# Designing a minibinder for a ribonuclease P protein

The target is the ribonuclease P protein component from a candidate division KSB1 bacterium.

Target sequence: MTNEARRRHGLPKAEILRGTKRFQELFETGRHQRGQLVDMVWMKAGRRQVAFATSRRVKRAVQRNAIKRRLREAYRLEQHAFAAGAAIIFIGHARILEADFEAVRAGMRKLARVLSAAGN

Starting binder: QFNFTPANYEKNREIARKFSAEALAQGMREEAREAGVDPRTLRNFLKVFREADDEEKVDVFLGFLDWVRSQ

A model of the two together, with the target as the first chain:
Amino acid sequence: MTNEARRRHGLPKAEILRGTKRFQELFETGRHQRGQLVDMVWMKAGRRQVAFATSRRVKRAVQRNAIKRRLREAYRLEQHAFAAGAAIIFIGHARILEADFEAVRAGMRKLARVLSAAGN
Amino acid sequence: QFNFTPANYEKNREIARKFSAEALAQGMREEAREAGVDPRTLRNFLKVFREADDEEKVDVFLGFLDWVRSQ
């Protein structure tokens, strides 16, 4: 496992959304934006916090984990397009498994534009 | 008119799909006006809407309405 390499390219631990209660609260009360490959559930927050999930339609654990890994990698590369001060759950669709990775990144950028529009 | 719960999203999409892009954009302007949304915010959402492909425009529209209702 190359967890150390992921930390060097990836997300500061302080930005990872933690805790079942906080995850549930965001999912229940946040704003929803759907996309072709990726959705986001989000709300304003004191600092940026992110979590990655897979659509409930995807049943197999290997597939769910593969989708989450692609979401994390795409977010890592696109993270500076997102405005600070938001808590976000990214939800990956099954179609990510067959999509070109650049399409997943483009999906992230579209979501970042919606977040920016709401924050103007 | 739209009920924004996860269970209703597909119903909302089917309703919204019946409208032209122009009608959806006009709906966004009307909702923004009624809610007192900052004109810059509306302009930015309309830009995202305009640049979205046809099948995504409905999702941008519904996302905007969900956001407006939270203001």
């Amino acid at each position: 496992m190359t967890n150390e390499a992921r930390r060097r390219h990836g997300l500061p631990k302080a930005e990872i959304l933690r805790g079942t209660k906080r995850f549930q609260e965001l999912f229940e009360t946040g704003r929803h934006q759907r996309g072709q490959l990726v959705d986001m559930v989000w709300m304003k927050a004191g600092r940026r916090q992110v979590a990655f999930a897979t659509s409930r339609r995807v049943k197999r654990a290997v597939q769910r984990n593969a989708i989450k890994r692609r979401l994390r990698e795409a977010y890592r590369l696109e993270q500076h397009a997102f405005a600070a001060g938001a808590a976000i759950i990214f939800i990956g669709h099954a179609r990510i498994l067959e999509a070109d990775f650049e399409a997943v990144r483009a999906g992230m950028r579209k979501l970042a534009r919606v977040l920016s529009a709401a924050g103007n | 008119q739209f009920n924004f719960t996860p269970a209703n999203y597909e119903k909302n999409r089917e309703i919204a799909r019946k409208f032209s892009a122009e009608a959806l954009a006009q709906g966004m302007r009307e909702e923004a006006r009624e809610a007192g949304v900052d004109p810059r915010t509306l302009r930015n959402f309309l830009k995202v809407f305009r640049e979205a492909d046809d099948e995504e425009k409905v999702d941008v529209f519904l996302g905007f309405l969900d956001w407006v209702r939270s203001q």

All structures and binding outcomes here are computed predictions, not measurements.

## Round 1

Q: Does Glu55Asn/Trp67Phe disrupt the binder's association with the target?

A: Yes, association is predicted to suffer badly, so the starting design remains the baseline. Both positions lie in the binder's helix 4. Glu55 only grazes the target's Gln36, while Trp67 rests against its Arg31, Trp42 and Ala118. A smaller ring may cover that patch less well, but the variant cannot be placed reliably, and the replacements' effects cannot be separated.

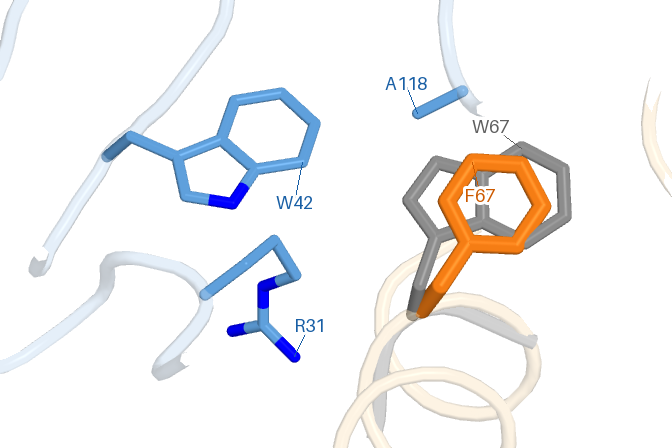
Trp67Phe overlaid on the baseline pose near Arg31, Trp42 and Ala118, with the old side chain gray, the new one orange and target residues blue. The close-ups each come from a single predicted structure, whose polar contacts are dashed; the text counts only contacts that most of the models share.

## Round 2

Q: How does Thr41Val/Val60Asn change affinity for the target?

A: It is predicted to lower it sharply. Thr41, in helix 3, hydrogen-bonds to the target's Asn120, and valine lacks the hydroxyl for that. Val60, in helix 4, brushes the target's Gln33, and asparagine puts a polar group in place of a hydrophobic one. Either could matter, and no dependable pose emerges.

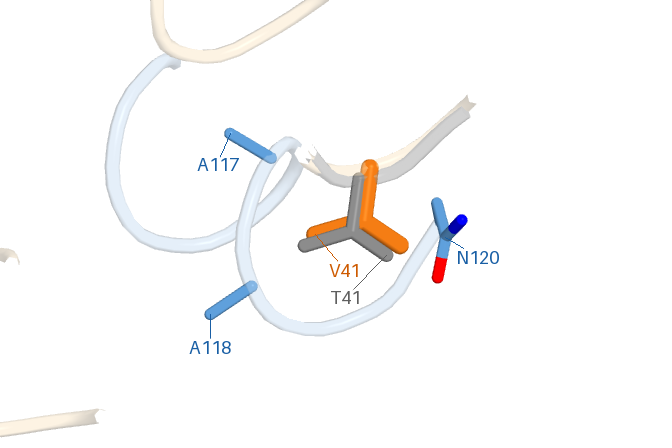
Thr41Val on the baseline pose, with target Ala117, Ala118 and Asn120.

## Round 3

Q: Would the Arg40Glu variant be preferred over the baseline for engaging the target?

A: No, the baseline is expected to bind far better. Arg40, in helix 3, makes only glancing contact with the target's Asn120. That does little to explain why reversing its charge leaves the binder's position uncertain.

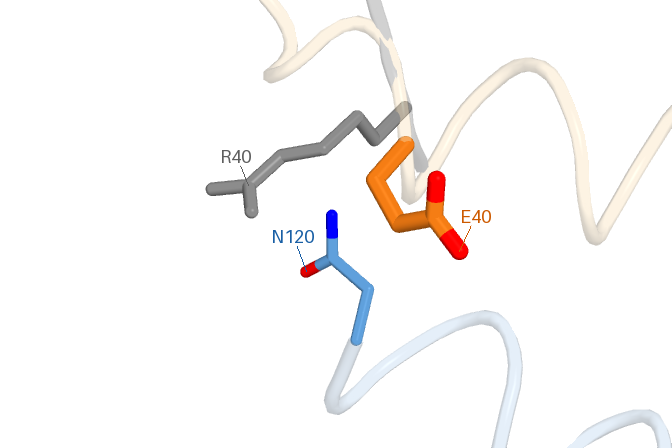
Arg40Glu on the baseline pose, with target Asn120.

## Round 4

Q: Is the Trp67Arg variant likely to gain or lose affinity?

A: It is predicted to lose a great deal, and its pose is unresolved. Arginine removes the broad ring lying against the target's Arg31, Trp42 and Ala118, and brings a positive charge near that Arg31. This lone replacement suggests that the patch suits an uncharged aromatic side chain.

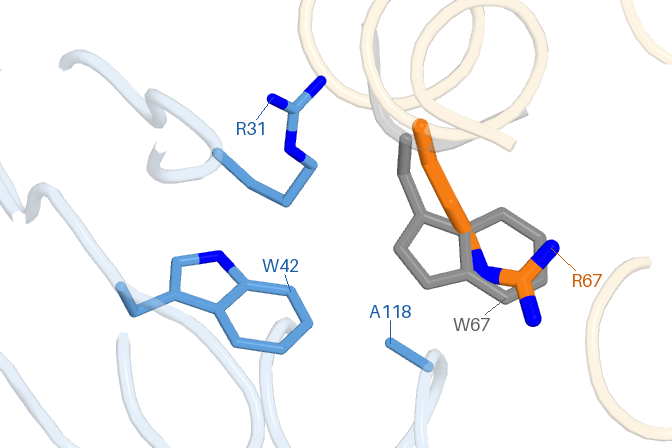
Trp67Arg on the baseline pose, with target Arg31, Trp42 and Ala118.

## Round 5

Q: Imagine a binder that differs from the baseline only by Tyr9Phe. How would its affinity compare?

A: Predicted affinity is comparable, and the baseline stays. Either ring at this loop position leans on the target's Arg34, so the hydroxyl seems dispensable. In the variant, the binder's Arg13 also sits near the like-charged Arg34, with no evident net cost.

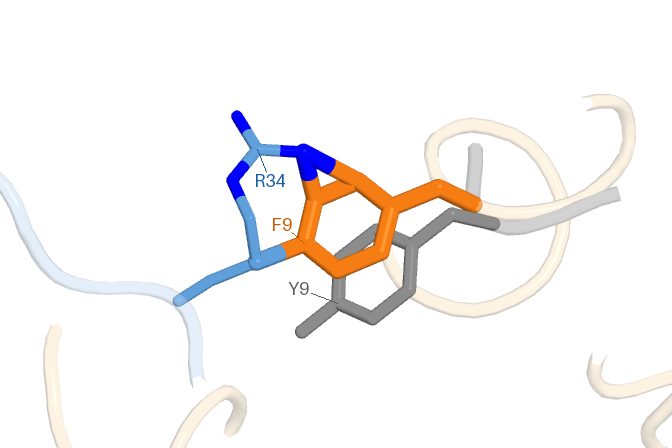
Tyr9Phe beside target Arg34.

## Round 6

Q: Does Lys47Gln disrupt association with the target?

A: Yes, severely, according to the prediction, which finds no trustworthy pose. Lys47, in helix 3, has no consistent contact with the target, so the contacts do not account for the cost of removing its charge.

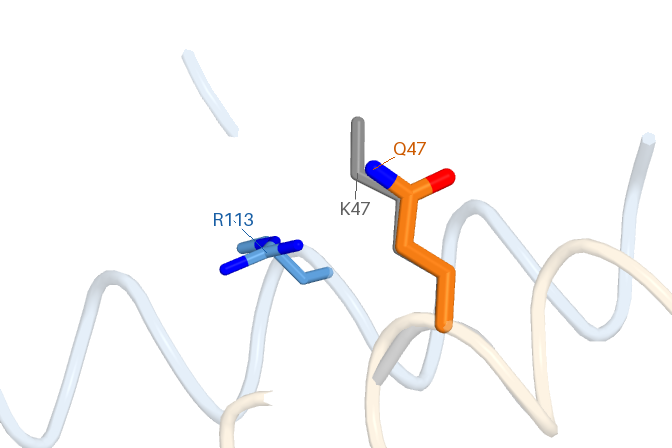
Lys47Gln on the baseline pose, with target Arg113.

## Round 7

Q: How does Glu56Asp change affinity for the target?

A: It is predicted to raise it greatly, and this variant becomes the baseline. Glu56, in helix 4, lies against the target's Gln36 and Lys110 and forms a salt bridge with the lysine. Aspartate keeps the contact and salt bridge with Lys110 and hydrogen-bonds to Gln36. The backbone of the binder's Glu55 gains a hydrogen bond to Gln36 too. Carrying the same charge on a shorter side chain may let the helix settle more snugly.

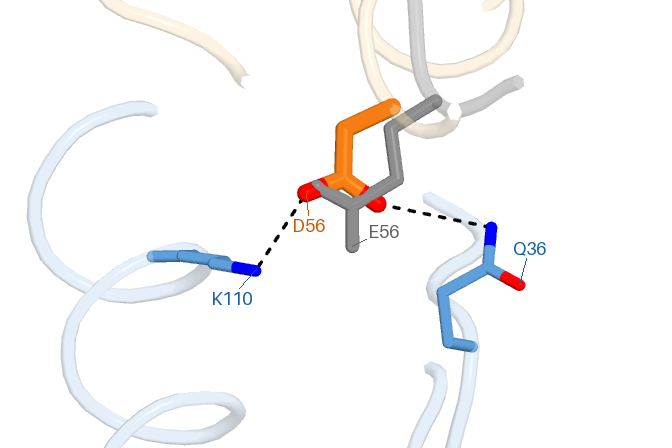
Glu56Asp with target Gln36 and Lys110.

## Round 8

Q: Would the Glu55Lys variant be preferred over the baseline?

A: No, the baseline is predicted to bind much better. Glu55 now nestles against the target's Gln36, besides bonding to it through the backbone. Lysine could in principle keep a backbone bond, yet the variant has no reliable placement. Losing a negative charge near the target's Lys110 may be the trouble, which would also fit Glu55Asn in round 1.

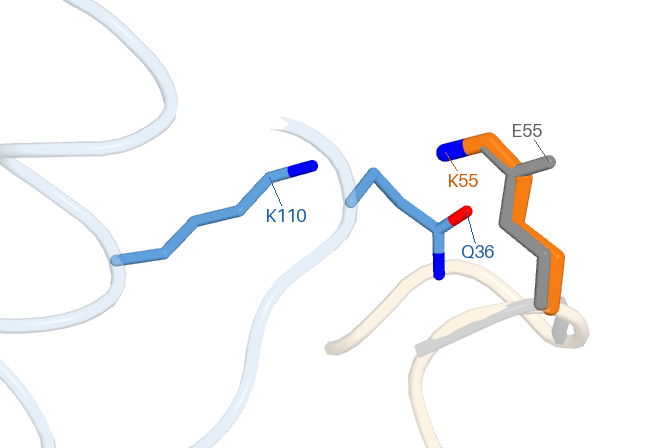
Glu55Lys on the baseline pose, with target Gln36 and Lys110.

## Round 9

Q: Is the Arg13Leu/Phe45Ile variant likely to gain or lose affinity?

A: A large loss is predicted, with the pose in doubt. Arg13, in helix 1, skims the target's Arg34 and Gly35. Phe45, in helix 3, covers the target's Ala117 and Ala118. Alanines leave room for a large flat ring, which branched isoleucine may imitate poorly, although Arg13Leu could also contribute.

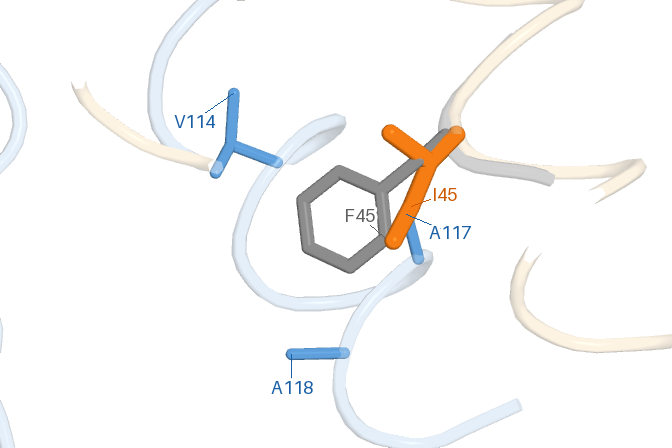
Phe45Ile on the baseline pose, with target Val114, Ala117 and Ala118.

## Round 10

Q: Suppose only Asn44Ile/Phe45Ile distinguishes a binder from the baseline. How would its affinity compare?

A: Predicted affinity is far lower, and no clear binding arrangement appears. Asn44 and Phe45 both meet the target's helix at Ala117, so extra hydrophobicity at position 44 does not rescue a design lacking the ring. Phe45Ile recurs from round 9, making it a suspect, but it is never tested alone.

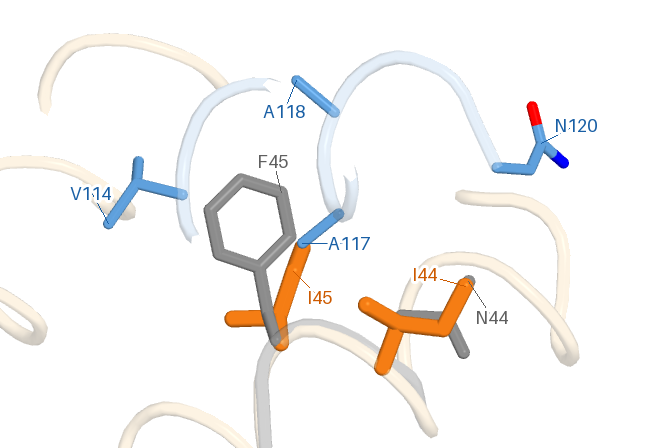
Asn44Ile/Phe45Ile on the baseline pose, with target Val114, Ala117, Ala118 and Asn120.

## Round 11

Q: Does Asp59Phe/Asp66Gly disrupt association with the target?

A: Yes, the predicted disruption is severe, leaving no credible pose. Both aspartates belong to helix 4. Asp59 touches the target's Arg34 and hydrogen-bonds through its own backbone to Gln33. Asp66 forms a salt bridge with the target's Arg31 and a hydrogen bond to the backbone of His32. Stripping both acids from this arginine-bearing stretch plausibly hurts, though their shares are unknown.

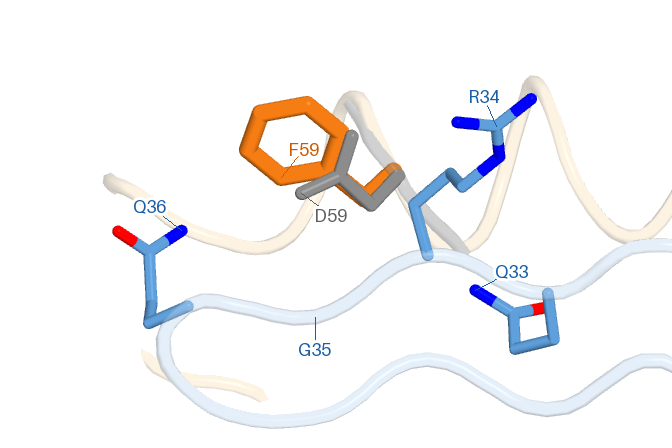
Asp59Phe on the baseline pose, with target Gln33, Arg34, Gly35 and Gln36.

## Round 12

Q: How does Arg13Lys/Asp56Ser change affinity for the target?

A: It is expected to lower it steeply, and the binder's placement becomes unclear. Arg13Lys preserves the charge at a marginal contact with the target's Arg34 and Gly35. Serine at position 56 might still hydrogen-bond to the target's Gln36, but cannot form the salt bridge to Lys110. That makes Asp56Ser the likelier cause, though it is not isolated.

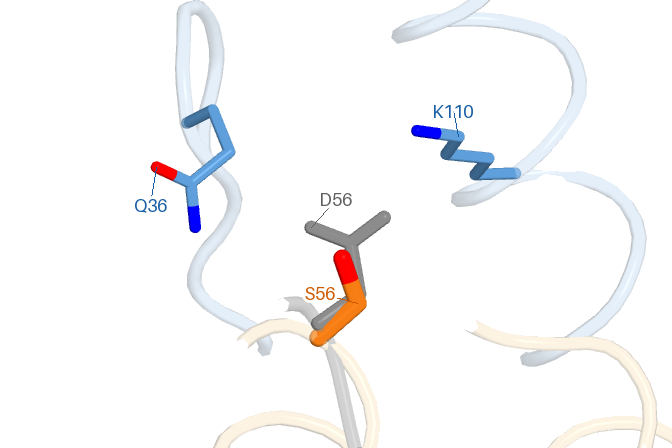
Asp56Ser on the baseline pose, with target Gln36 and Lys110.

## Round 13

Q: Would the Asp53Val variant be preferred over the baseline?

A: No, modelled binding is far better for the baseline, and the variant has no settled pose. Asp53, in the loop before helix 4, joins Asp56 in pairing with the target's Lys110. Valine offers no charge, so the lost salt bridge is a reasonable explanation, although the loop's shape might also suffer.

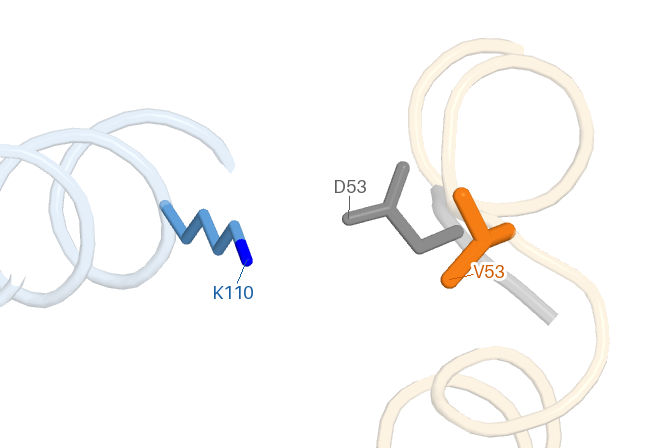
Asp53Val on the baseline pose, with target Lys110.

## Round 14

Q: Is the Asp66Glu variant likely to gain or lose affinity?

A: It is predicted to lose heavily, and cannot be positioned with confidence. The charge is unchanged, but the side chain is one carbon longer. Aspartate reaches both the target's Arg31 and the backbone of His32, and glutamate may overshoot that arrangement. As at position 56, length appears to matter alongside charge.

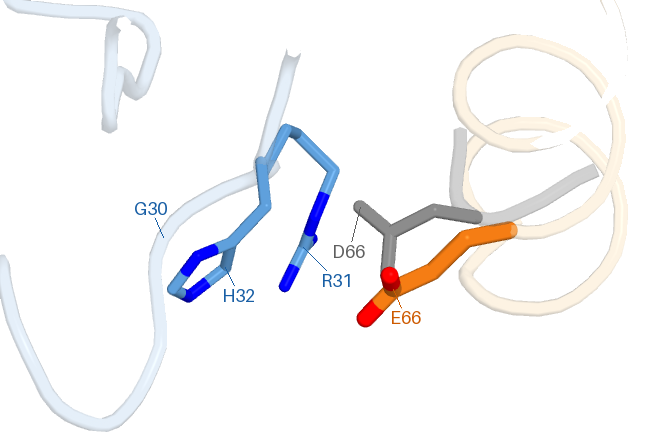
Asp66Glu on the baseline pose, with target Gly30, Arg31 and His32.

## Round 15

Q: Picture the baseline with only Asp66Ser/Ser70Gly changed. How would its affinity compare?

A: Computed affinity is much lower. Ser66 keeps the hydrogen bond to the backbone of the target's His32 but loses the salt bridge to its Arg31. Near the end of helix 4, Ser70 touches and hydrogen-bonds to that arginine, whereas Gly70 bonds to it through the backbone. The binder's Glu55 also loses its backbone bond to the target's Gln36. Hydrogen bonds alone seem a poor substitute for the charge pair, though both replacements may contribute.

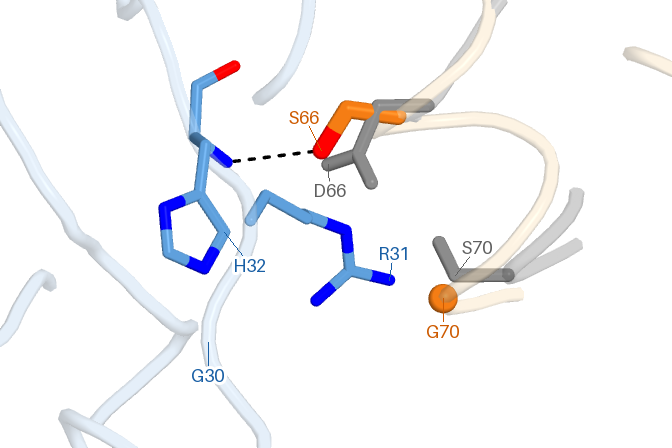
Asp66Ser/Ser70Gly with target Gly30, Arg31 and His32.

## Round 16

Q: Does Glu31Arg/Ser70Gly disrupt association with the target?

A: No, association is predicted to improve, and both replacements join Asp56 in the new baseline. The binder's position 31, in helix 2, makes no sustained target contact with either side chain. Gly70 gives up serine's hydrogen bond and only grazes the target's Arg31. These contacts do not explain the gain, and neither replacement can take sole credit. Because glycine is tolerated here, Asp66Ser looks the likelier cause of the loss in round 15.

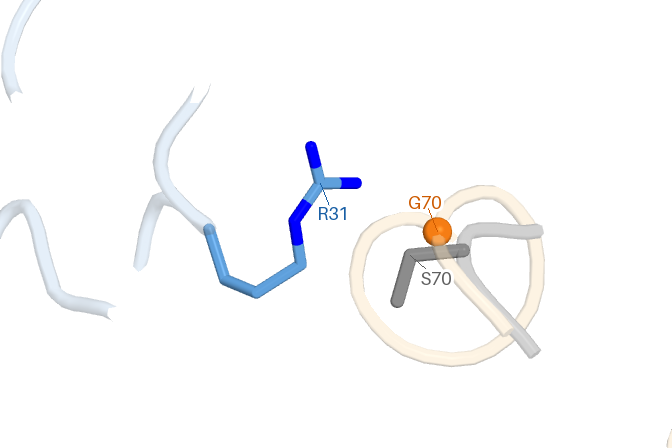
Ser70Gly beside target Arg31.

## Round 17

Q: How does Asn44Asp/Trp67Phe change affinity for the target?

A: It is predicted to lower it greatly. Asp44 stays against the target's Ala117 and adds a hydrogen bond to Asn120. Phe67 still meets the target's Trp42 and Ala118, but no longer lies against its Arg31. Together with rounds 1 and 4, this suggests that tryptophan's larger ring is needed to span the patch, although the new charge at position 44 may also cost something.

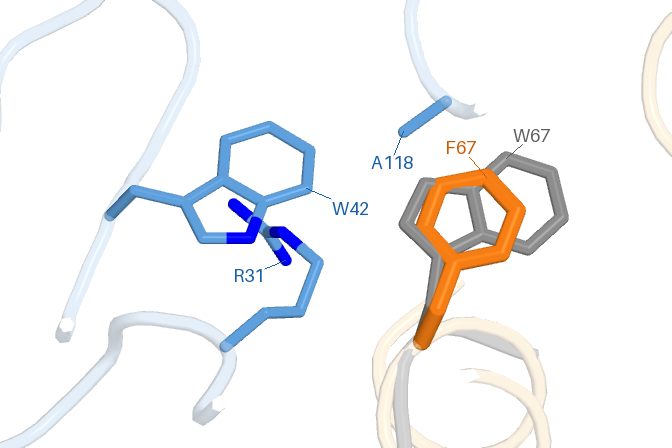
Trp67Phe with target Arg31, Trp42 and Ala118.

## Round 18

Q: Would Arg40Glu be preferred over the current baseline?

A: No, the baseline is again predicted to bind far better, and the variant's pose is uncertain. Arg40 now has no persistent target contact, so the interface offers no explanation. An effect on the binder's own fold is possible but unproven.

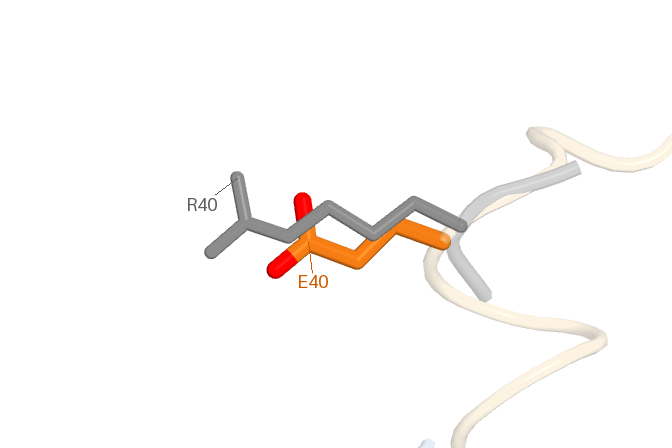
Arg40Glu on the baseline pose, with no target residue close enough to draw.

## Round 19

Q: Is the Arg17Ser/Ala32Gly variant likely to gain or lose affinity?

A: Likely neither: predicted affinity holds, and the baseline stays. The binder's positions 17, in helix 1, and 32, in helix 2, make no regular contact with the target before or after, which fits their tolerance of smaller residues.

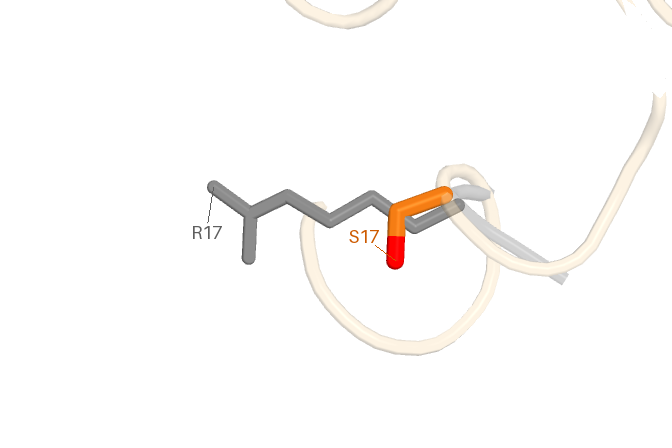
Arg17Ser, with no target residue close enough to draw.

## The resulting design

The best design carries Glu31Arg/Glu56Asp/Ser70Gly. It is predicted to bind far better than the starting binder, with a confidently modelled interface.

Final sequence: QFNFTPANYEKNREIARKFSAEALAQGMRERAREAGVDPRTLRNFLKVFREADDEDKVDVFLGFLDWVRGQ

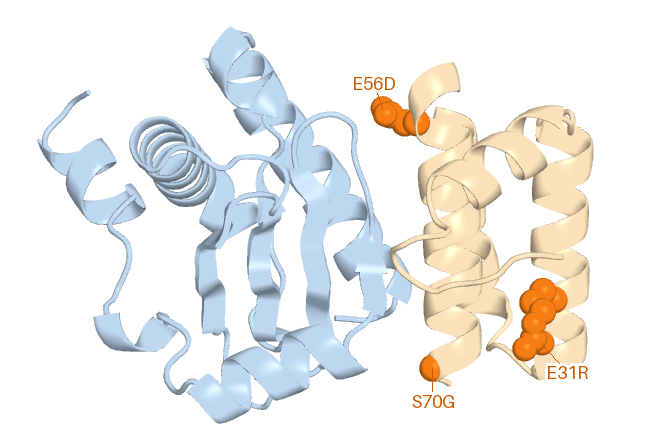
The whole final complex, with the target pale blue, the binder pale orange and side chains that differ from the start as orange spheres.

## What this target wants from a binder

The predictions favor acids facing the target's basic residues. Binder Asp53 and Asp56 pair with Lys110, while Asp66 engages Arg31 and the backbone of His32. At positions 56 and 66, aspartate is preferred to glutamate. Binder Glu55 and Asp59 hold the target's stretch from Gln33 to Gln36, partly through their own backbones.

They also favor aromatic rings: binder Trp67 across Arg31, Trp42 and Ala118 and, less certainly, Phe45 over Ala117 and Ala118. The binder's Asn44 and Val48 flank this contact, meeting the target's Ala117 and Arg113. At position 9, tyrosine and phenylalanine serve about equally against the target's Arg34.

The predictions argue against removing the interface acids, lengthening Asp66, or making position 55 or 67 positive. They also favor keeping the binder's Arg40 and Lys47, so a residue with little target contact is not necessarily safe to replace.